# Editing an antibody Fv against a DUF2442 protein

The surface this antibody covers is a patch of strands and loops bordered by helices, with several arginines and a short acidic stretch. It belongs to a DUF2442 domain-containing protein from Burkholderiaceae. Every structure and outcome here is computed, and nothing is measured.

Target sequence: MINRVRPIAIAVTVEENSFTVHLKDGRTLRVPWRPYPNLLAATPQQKKAVRISAPGGGLHWDQLDEDISVRGLMRDAERRYLEERPKSVAVAVKVDINDL

Starting Fv: VH: QVQLVQSGAEVKKPGASVKVSCKASGYTFTNYYMHWVRQAPGQGLEWMGRIFPLDGDTKYAPRLQDRVTMTRDTSTSTVYMELSSLRSEDTAVYYCARGKPDRKTGLSYWGQGTTVTVSS VL: DVVMTQSPLSLPVTLGQPASISCKSSQSLVDSDGDDILNWFQQRPGQSPRRLIYEGAIQYSGVPDRFSGSGSGTDFTLKISRVEAEDVGVYYCMQNLQLPYTFGQGTRLEIK

Predicted starting complex, target first:
Amino acid sequence: MINRVRPIAIAVTVEENSFTVHLKDGRTLRVPWRPYPNLLAATPQQKKAVRISAPGGGLHWDQLDEDISVRGLMRDAERRYLEERPKSVAVAVKVDINDL
Amino acid sequence: QVQLVQSGAEVKKPGASVKVSCKASGYTFTNYYMHWVRQAPGQGLEWMGRIFPLDGDTKYAPRLQDRVTMTRDTSTSTVYMELSSLRSEDTAVYYCARGKPDRKTGLSYWGQGTTVTVSS
Amino acid sequence: DVVMTQSPLSLPVTLGQPASISCKSSQSLVDSDGDDILNWFQQRPGQSPRRLIYEGAIQYSGVPDRFSGSGSGTDFTLKISRVEAEDVGVYYCMQNLQLPYTFGQGTRLEIK
């Protein structure tokens, strides 16, 4: 794996069901609240109280004691995307979780 | 706000034991490690060990593992560090410090320190 | 044990000028996720250590923007872009990848 320059967040947009990280290189990453229980349980006002620490590698919700690495967010999002995408769609569609 | 408040200064003789307390507030006590770090006069920092308050699991620095014991009381949100068989070189300021279980962050909040003086 | 070596040990700096502190580890500090498990702390005279940087480069909340961390693997740097009077103190790096956690010797920053 080739080492990469650390991603730099320049803005965070907070919405009802997610937040979006805007990166210096132009990429955006939409993140649902569900994987982050402290954020999921927070009020809308608390969710909006996010701060980006210099130089843009960390997101912080001080009221919730939540510190999140931007690199970690990107890695976790990719992991969730790969886990949620069925590799064998035709086979996966035939399996119902309730039949177990 | 996260606060870590430690017990007061101690003066001990060689061979005695000392027990320092660290009372936590402003967060869910059982969700974070509590670490102990000491600093001898004019010297750097030495990590002594950690405890996970939920289950009481501990890890100690090998240099100290025969003499250090860490415990907690979840009803008072308090961690204790006991150092036995004290020597003059154990004279130091002892700090408690909180760390997340994920180990990605380090020691995020520190207590005010407790001076332990070991003298004959 | 992972040995952490800081340089310089004493750093006189003119007020308003940049400062740079090096920390080198005897082993790689990269964990299985590819993150550098390296921290920086500030200790002002008579005070407890204060968190500054984690993962080699990420500021904790409440840390002034003039503090930055860089480097990876075994070589790390803490920079202060414009030194202020309140920056006087001792700066420590720490690794928390392997037990026991270990600190550098400290770098004393003074205004000359």

Binder residues are labelled heavy or light, and numbering runs sequentially along each chain. Each step edits the working design, the best so far, and is compared with it.

## Step 1: light A57Y

Which tag fits the light A57Y variant: better, worse or tie?

Prediction: Better, by a wide margin. Light A57, in CDR-L2, rests against target R6. Tyrosine keeps that contact and also reaches target P55. Elsewhere, the backbone hydrogen bond to target R6 passes from light E55 to light G71, and light E55 loses its bond to target S69. The ring probably helps by covering arginine and proline surfaces that a methyl group cannot span. Light Y57 joins the working design.

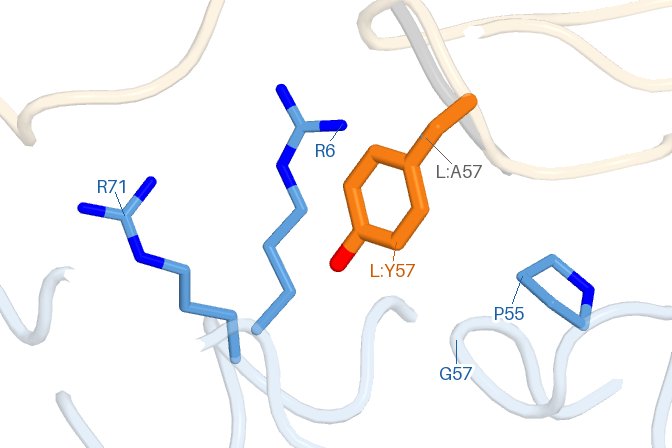
Light A57Y beside target R6 and P55, with the old side chain gray, the new one orange and target residues blue. Only one of the repeated predictions is pictured each time, with dashes for its possible hydrogen bonds; some don't hold up in repeat predictions, and the text doesn't count them.

## Step 2: light I37L + light Q59S

Which way does affinity move with light I37L + light Q59S?

Prediction: Upward. Light Q59, in CDR-L2, lies against target A54 and hydrogen-bonds through its backbone to target S53, A54 and H60. Serine preserves all this and adds a bond to the backbone of target A54, a job suited to a short hydroxyl side chain. Heavy K100 also gains a bond to the backbone of target D65. Light position 37, in CDR-L1, has no lasting target contact either way, but its share of the gain cannot be separated. Both edits carry forward.

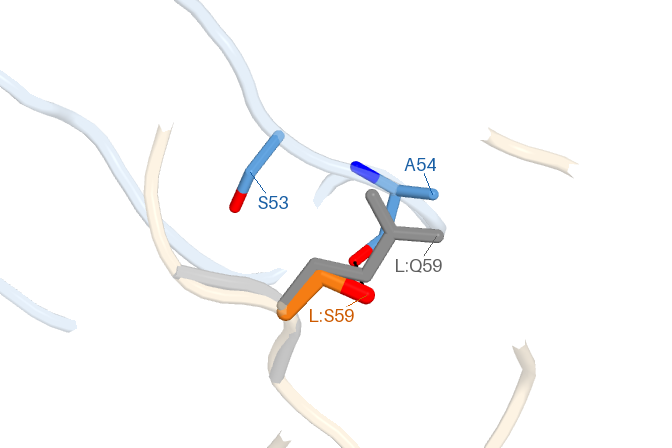
Light Q59S with target S53 and A54.

## Step 3: light Y57A + light S59L

Is light Y57A + light S59L favourable or unfavourable for binding?

Prediction: Unfavourable. Light A57 still meets target R6 but gives up target P55. Light L59 keeps its backbone bonds to target S53 and H60, while the packing and hydrogen bonds with target A54 disappear. Both edits remove contacts with the same target loop, so either could contribute. The working design stands.

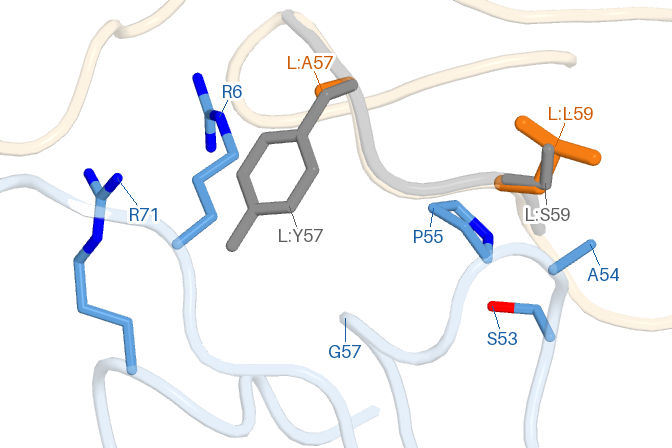
Light Y57A + light S59L with target R6, S53, A54 and P55.

## Step 4: light D35E + light S61Y

Does light D35E + light S61Y make the association less stable?

Prediction: Yes, it becomes less stable. In CDR-L1, light E35 keeps the aspartate's salt bridges to target R71 and R75, and light D33 gains one to target R79. In CDR-L2, light S61 sits against target H60 and hydrogen-bonds to target R51 and D62. Tyrosine adds packing against target R51 but loses the bond to target D62. A small hydroxyl side chain may fit better here, though the longer acid could also carry a cost. Neither edit is kept.

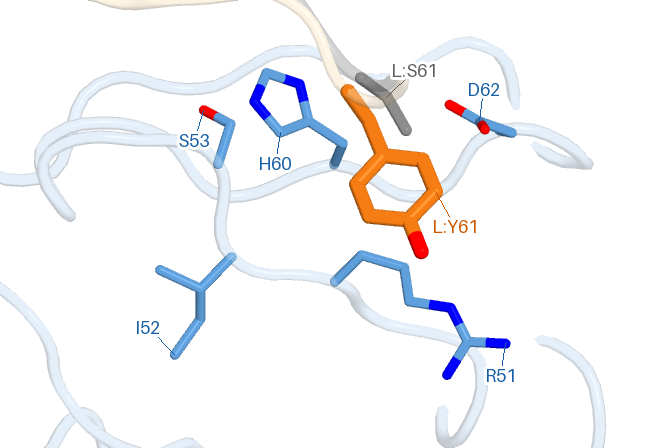
Light S61Y with target R51, H60 and D62, the old binder laid onto the new pose.

## Step 5: light Y57E

Is the light Y57E variant better, worse or a tie?

Prediction: Much worse. Glutamate stays against target R6 and forms a salt bridge with it, but the contact with target P55 goes. So do the backbone bonds from light S59 to target A54 and from light G71 to target R6. Matching the arginine's charge apparently cannot replace the ring's broad packing. Light Y57 stays.

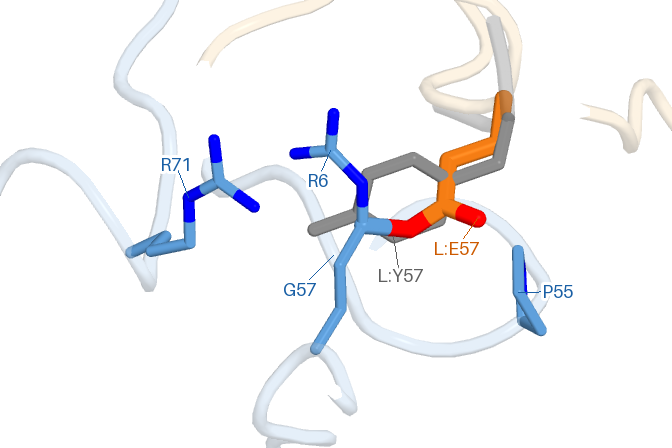
Light Y57E with target R6, P55, G57 and R71.

## Step 6: light Y57A

In which direction does light Y57A move affinity?

Prediction: Downward. Alanine retains target R6 and loses target P55, and the same backbone bonds vanish as with glutamate. Since no charge is introduced this time, the shared losses suggest that the ring itself helps seat the surrounding loop. The edit is dropped.

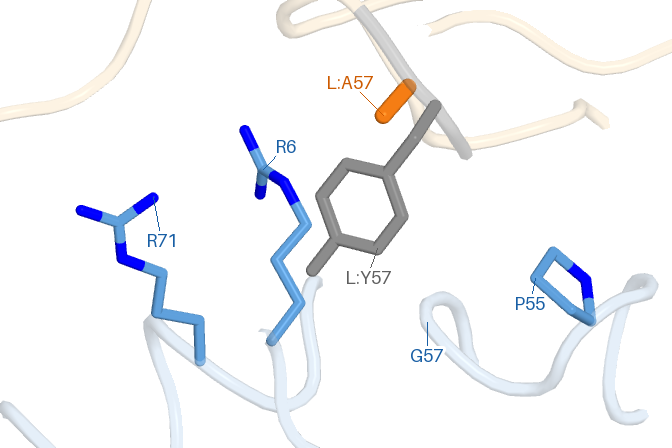
Light Y57A with target R6, P55, G57 and R71.

## Step 7: light D33E

Does light D33E count as favourable or unfavourable for binding?

Prediction: Neither; it looks neutral. At this CDR-L1 position, both acids lie against target R75 and form a salt bridge with it. The flexible arginine can plausibly accommodate the extra methylene. The working design keeps light D33.

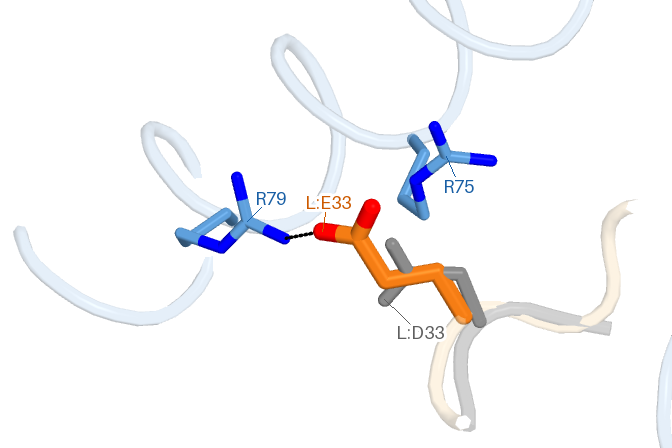
Light D33E with target R75 and R79.

## Step 8: light I58V + light S61E

Is the complex less stable with light I58V + light S61E?

Prediction: Yes, far less stable. The variant cannot be placed reliably on the target, so its contacts are unknown. In the working design, light I58 of CDR-L2 fits against target G57 and S69, and light S61 bonds to target R51 and D62. Valine might leave a gap, and glutamate might be repelled by target D62, but both ideas are conjecture. Neither edit is kept.

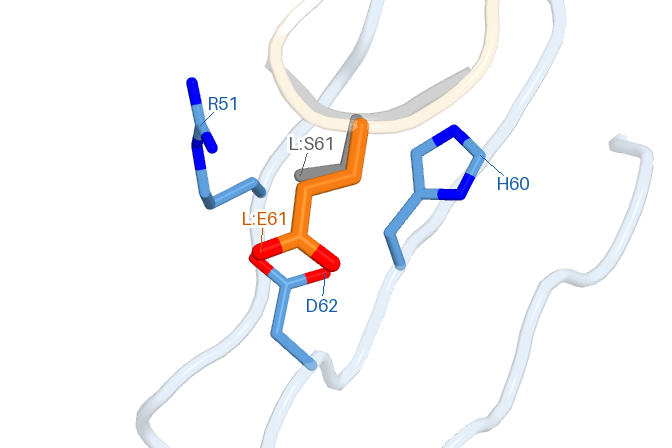
Light S61E with target R51, H60 and D62, the variant laid onto the earlier design's pose.

## Step 9: heavy Y32L + light D36G

How does heavy Y32L + light D36G compare: better, worse or tie?

Prediction: Worse. Heavy Y32, in CDR-H1, hydrogen-bonds to target D65, which leucine, lacking a hydroxyl, only grazes. Light D36, in CDR-L1, forms a salt bridge with target R6 that glycine cannot make. Either polar loss could account for the decline, and both original residues remain.

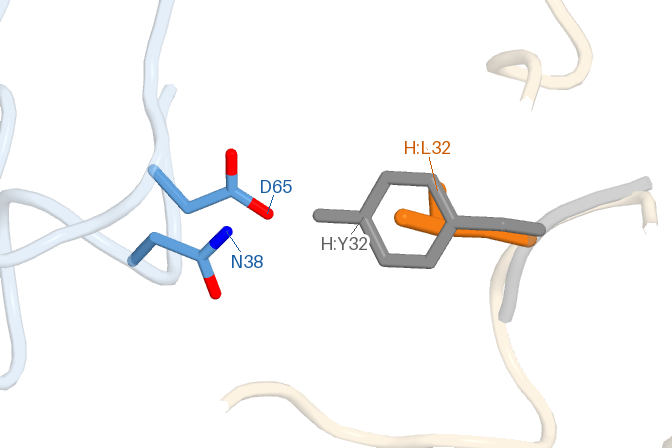
Heavy Y32L with target N38 and D65.

## Step 10: heavy K100R + light N96D

Where does affinity go with heavy K100R + light N96D?

Prediction: Upward. In CDR-H3, heavy R100 keeps the lysine's bond to the backbone of target D65, while its salt bridge shifts from target D67 to E66. Heavy R103 gains a salt bridge to target E66 and a bond to the backbone of target D67. Arginine's broad guanidinium group may suit this acidic strand. Light position 96, in CDR-L3, makes no lasting target contact before or after, yet could act indirectly, so the credit belongs to the pair. Both enter the working design.

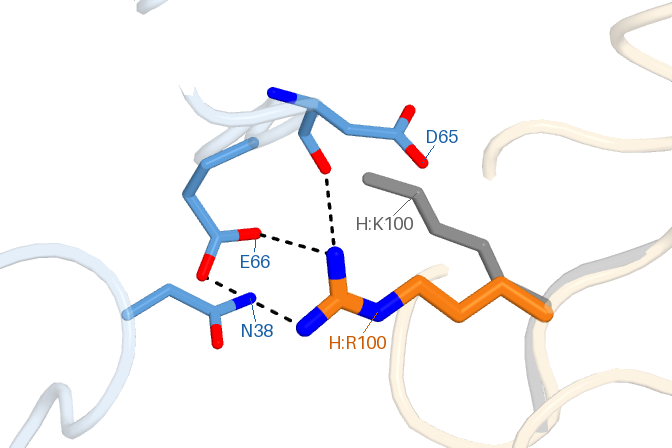
Heavy K100R with target N38, D65 and E66, the old binder laid onto the new pose.

## Step 11: heavy Y109F + light L99V

Is heavy Y109F + light L99V favourable or unfavourable for binding?

Prediction: Strongly unfavourable. Beforehand, heavy Y109 in CDR-H3 only brushes target D65, and light L99 in CDR-L3 has no consistent target contact. The variant has no dependable modelled placement. Such sparse contacts do not explain the drop, although these residues might support loop shape or chain pairing. Both edits are discarded.

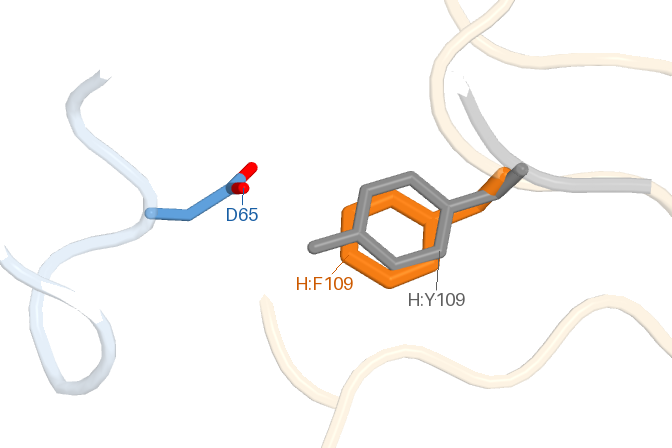
Heavy Y109F with target D65.

## Step 12: light I58M

Does light I58M destabilize the association?

Prediction: Yes, greatly. Light I58 sits against target G57, whereas the methionine variant's position on the target is too uncertain to read contacts from. Packing against glycine means approaching the backbone closely, which may favour isoleucine's compact, branched shape over a longer, flexible chain. Light I58 stays.

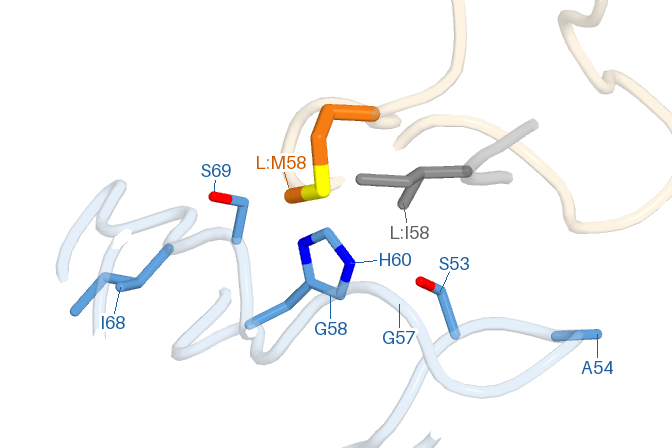
Light I58M with target G57, G58, H60 and S69.

## Step 13: heavy Y32H + light Y60F

Which tag suits heavy Y32H + light Y60F: better, worse or tie?

Prediction: Far worse. Heavy Y32 by now only skims target D65, as does histidine. In CDR-L2, light Y60 lightly touches target S53 and H60, while phenylalanine settles against target D67. Heavy R103 loses its bond to the backbone of that same aspartate. The nonpolar ring may disturb this polar network, but neither edit is tested alone. The working design is unchanged.

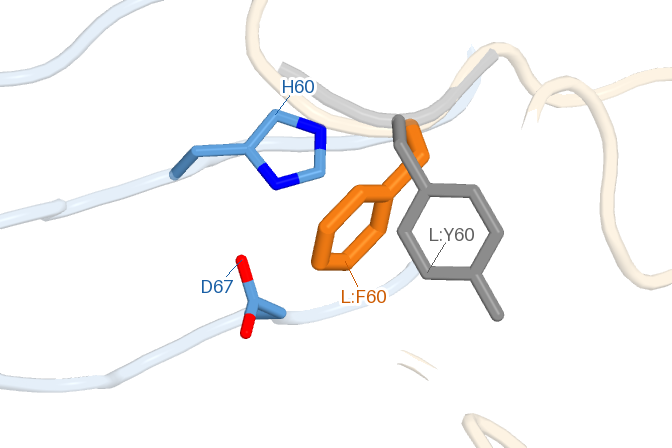
Light Y60F with target H60 and D67.

## Step 14: light Y57A + light S59Q

Which way does light Y57A + light S59Q shift affinity?

Prediction: Sharply downward. Both positions return to their starting residues. Light A57 loses target P55, and light Q59 gains a backbone bond to target H60 but no longer hydrogen-bonds to target A54. The backbone bond to target R6 reverts from light G71 to light E55, light Y54 leaves target H60, and heavy R103 loses its bond to target D67. These scattered changes suggest that CDR-L2 helps position the whole interface. Neither reversal is kept.

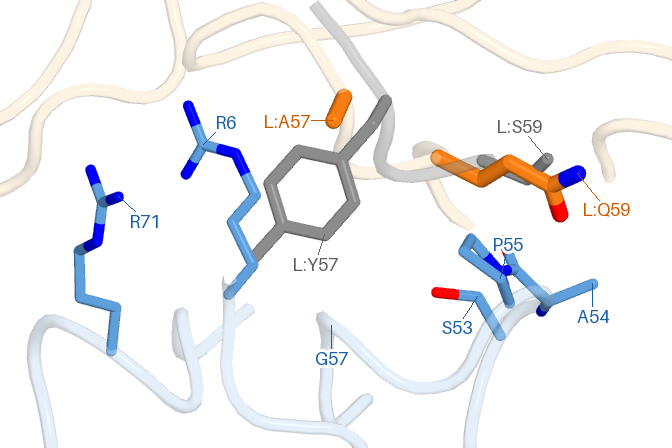
Light Y57A + light S59Q with target R6, S53, A54 and P55.

## Step 15: heavy R50S + light L99Y

Is binding favoured or disfavoured by heavy R50S + light L99Y?

Prediction: Strongly disfavoured. Neither heavy position 50, in CDR-H2, nor light position 99 holds a lasting target contact before or after, so the contacts offer no explanation. A disturbance within the Fv is possible. Both edits are dropped.

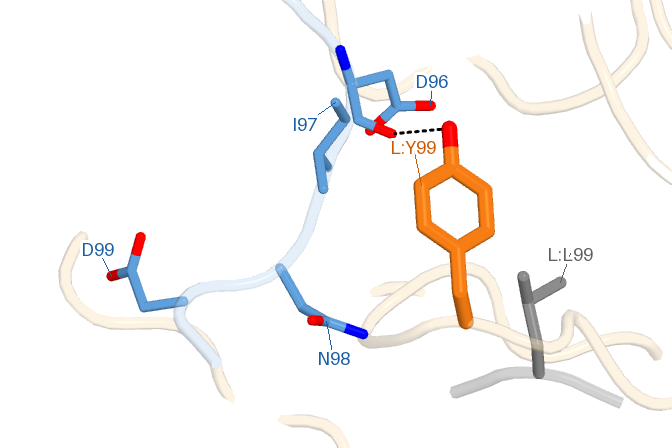
Light L99Y with target D96, I97, N98 and D99.

## The resulting design

The best design overall is the one from step 10, carrying heavy K100R + light I37L + light A57Y + light Q59S + light N96D. It is predicted to bind far better than the start, and its interface is modelled with confidence.

Final Fv: VH: QVQLVQSGAEVKKPGASVKVSCKASGYTFTNYYMHWVRQAPGQGLEWMGRIFPLDGDTKYAPRLQDRVTMTRDTSTSTVYMELSSLRSEDTAVYYCARGRPDRKTGLSYWGQGTTVTVSS VL: DVVMTQSPLSLPVTLGQPASISCKSSQSLVDSDGDDLLNWFQQRPGQSPRRLIYEGYISYSGVPDRFSGSGSGTDFTLKISRVEAEDVGVYYCMQDLQLPYTFGQGTRLEIK

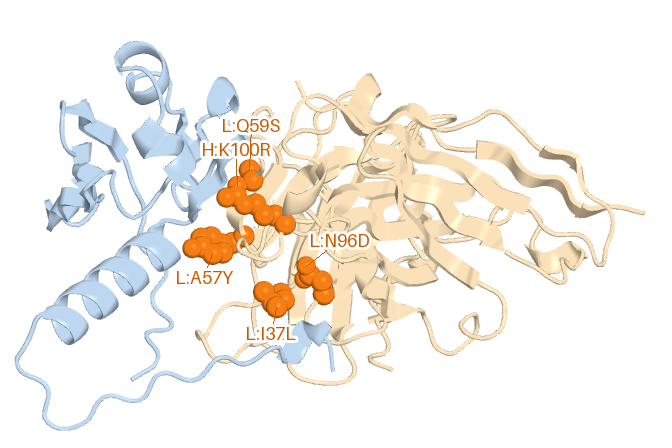
The whole final complex, with the target pale blue, the binder pale orange and side chains that differ from the start as orange spheres.

## What this target wants from a binder

The predictions favour a closely fitted CDR-L2. The clearest evidence is for tyrosine at light 57, spanning target R6 and P55, and isoleucine at light 58, against target G57. Paired edits also point to small hydroxyl side chains: light S59 at target A54, and light S61 between target R51 and D62.

Around this loop, the favoured design matches charge. Light D33, D35 and D36 engage the group of target R4, R6, R71 and R75, with glutamate tolerated at light 33. Heavy R98, R100 and R103 meet the acidic strand from target D65 to D67.

The predictions argue against alanine or glutamate at light 57 and methionine at light 58. With less certainty, because the edits come in pairs, they discourage larger residues at light 59 and 61, removing the acid at light 36, and replacing heavy Y32 or light Y60. Heavy R50, heavy Y109 and light L99 also deserve caution: they have little or no target contact, yet the variants that change them are predicted to bind far worse.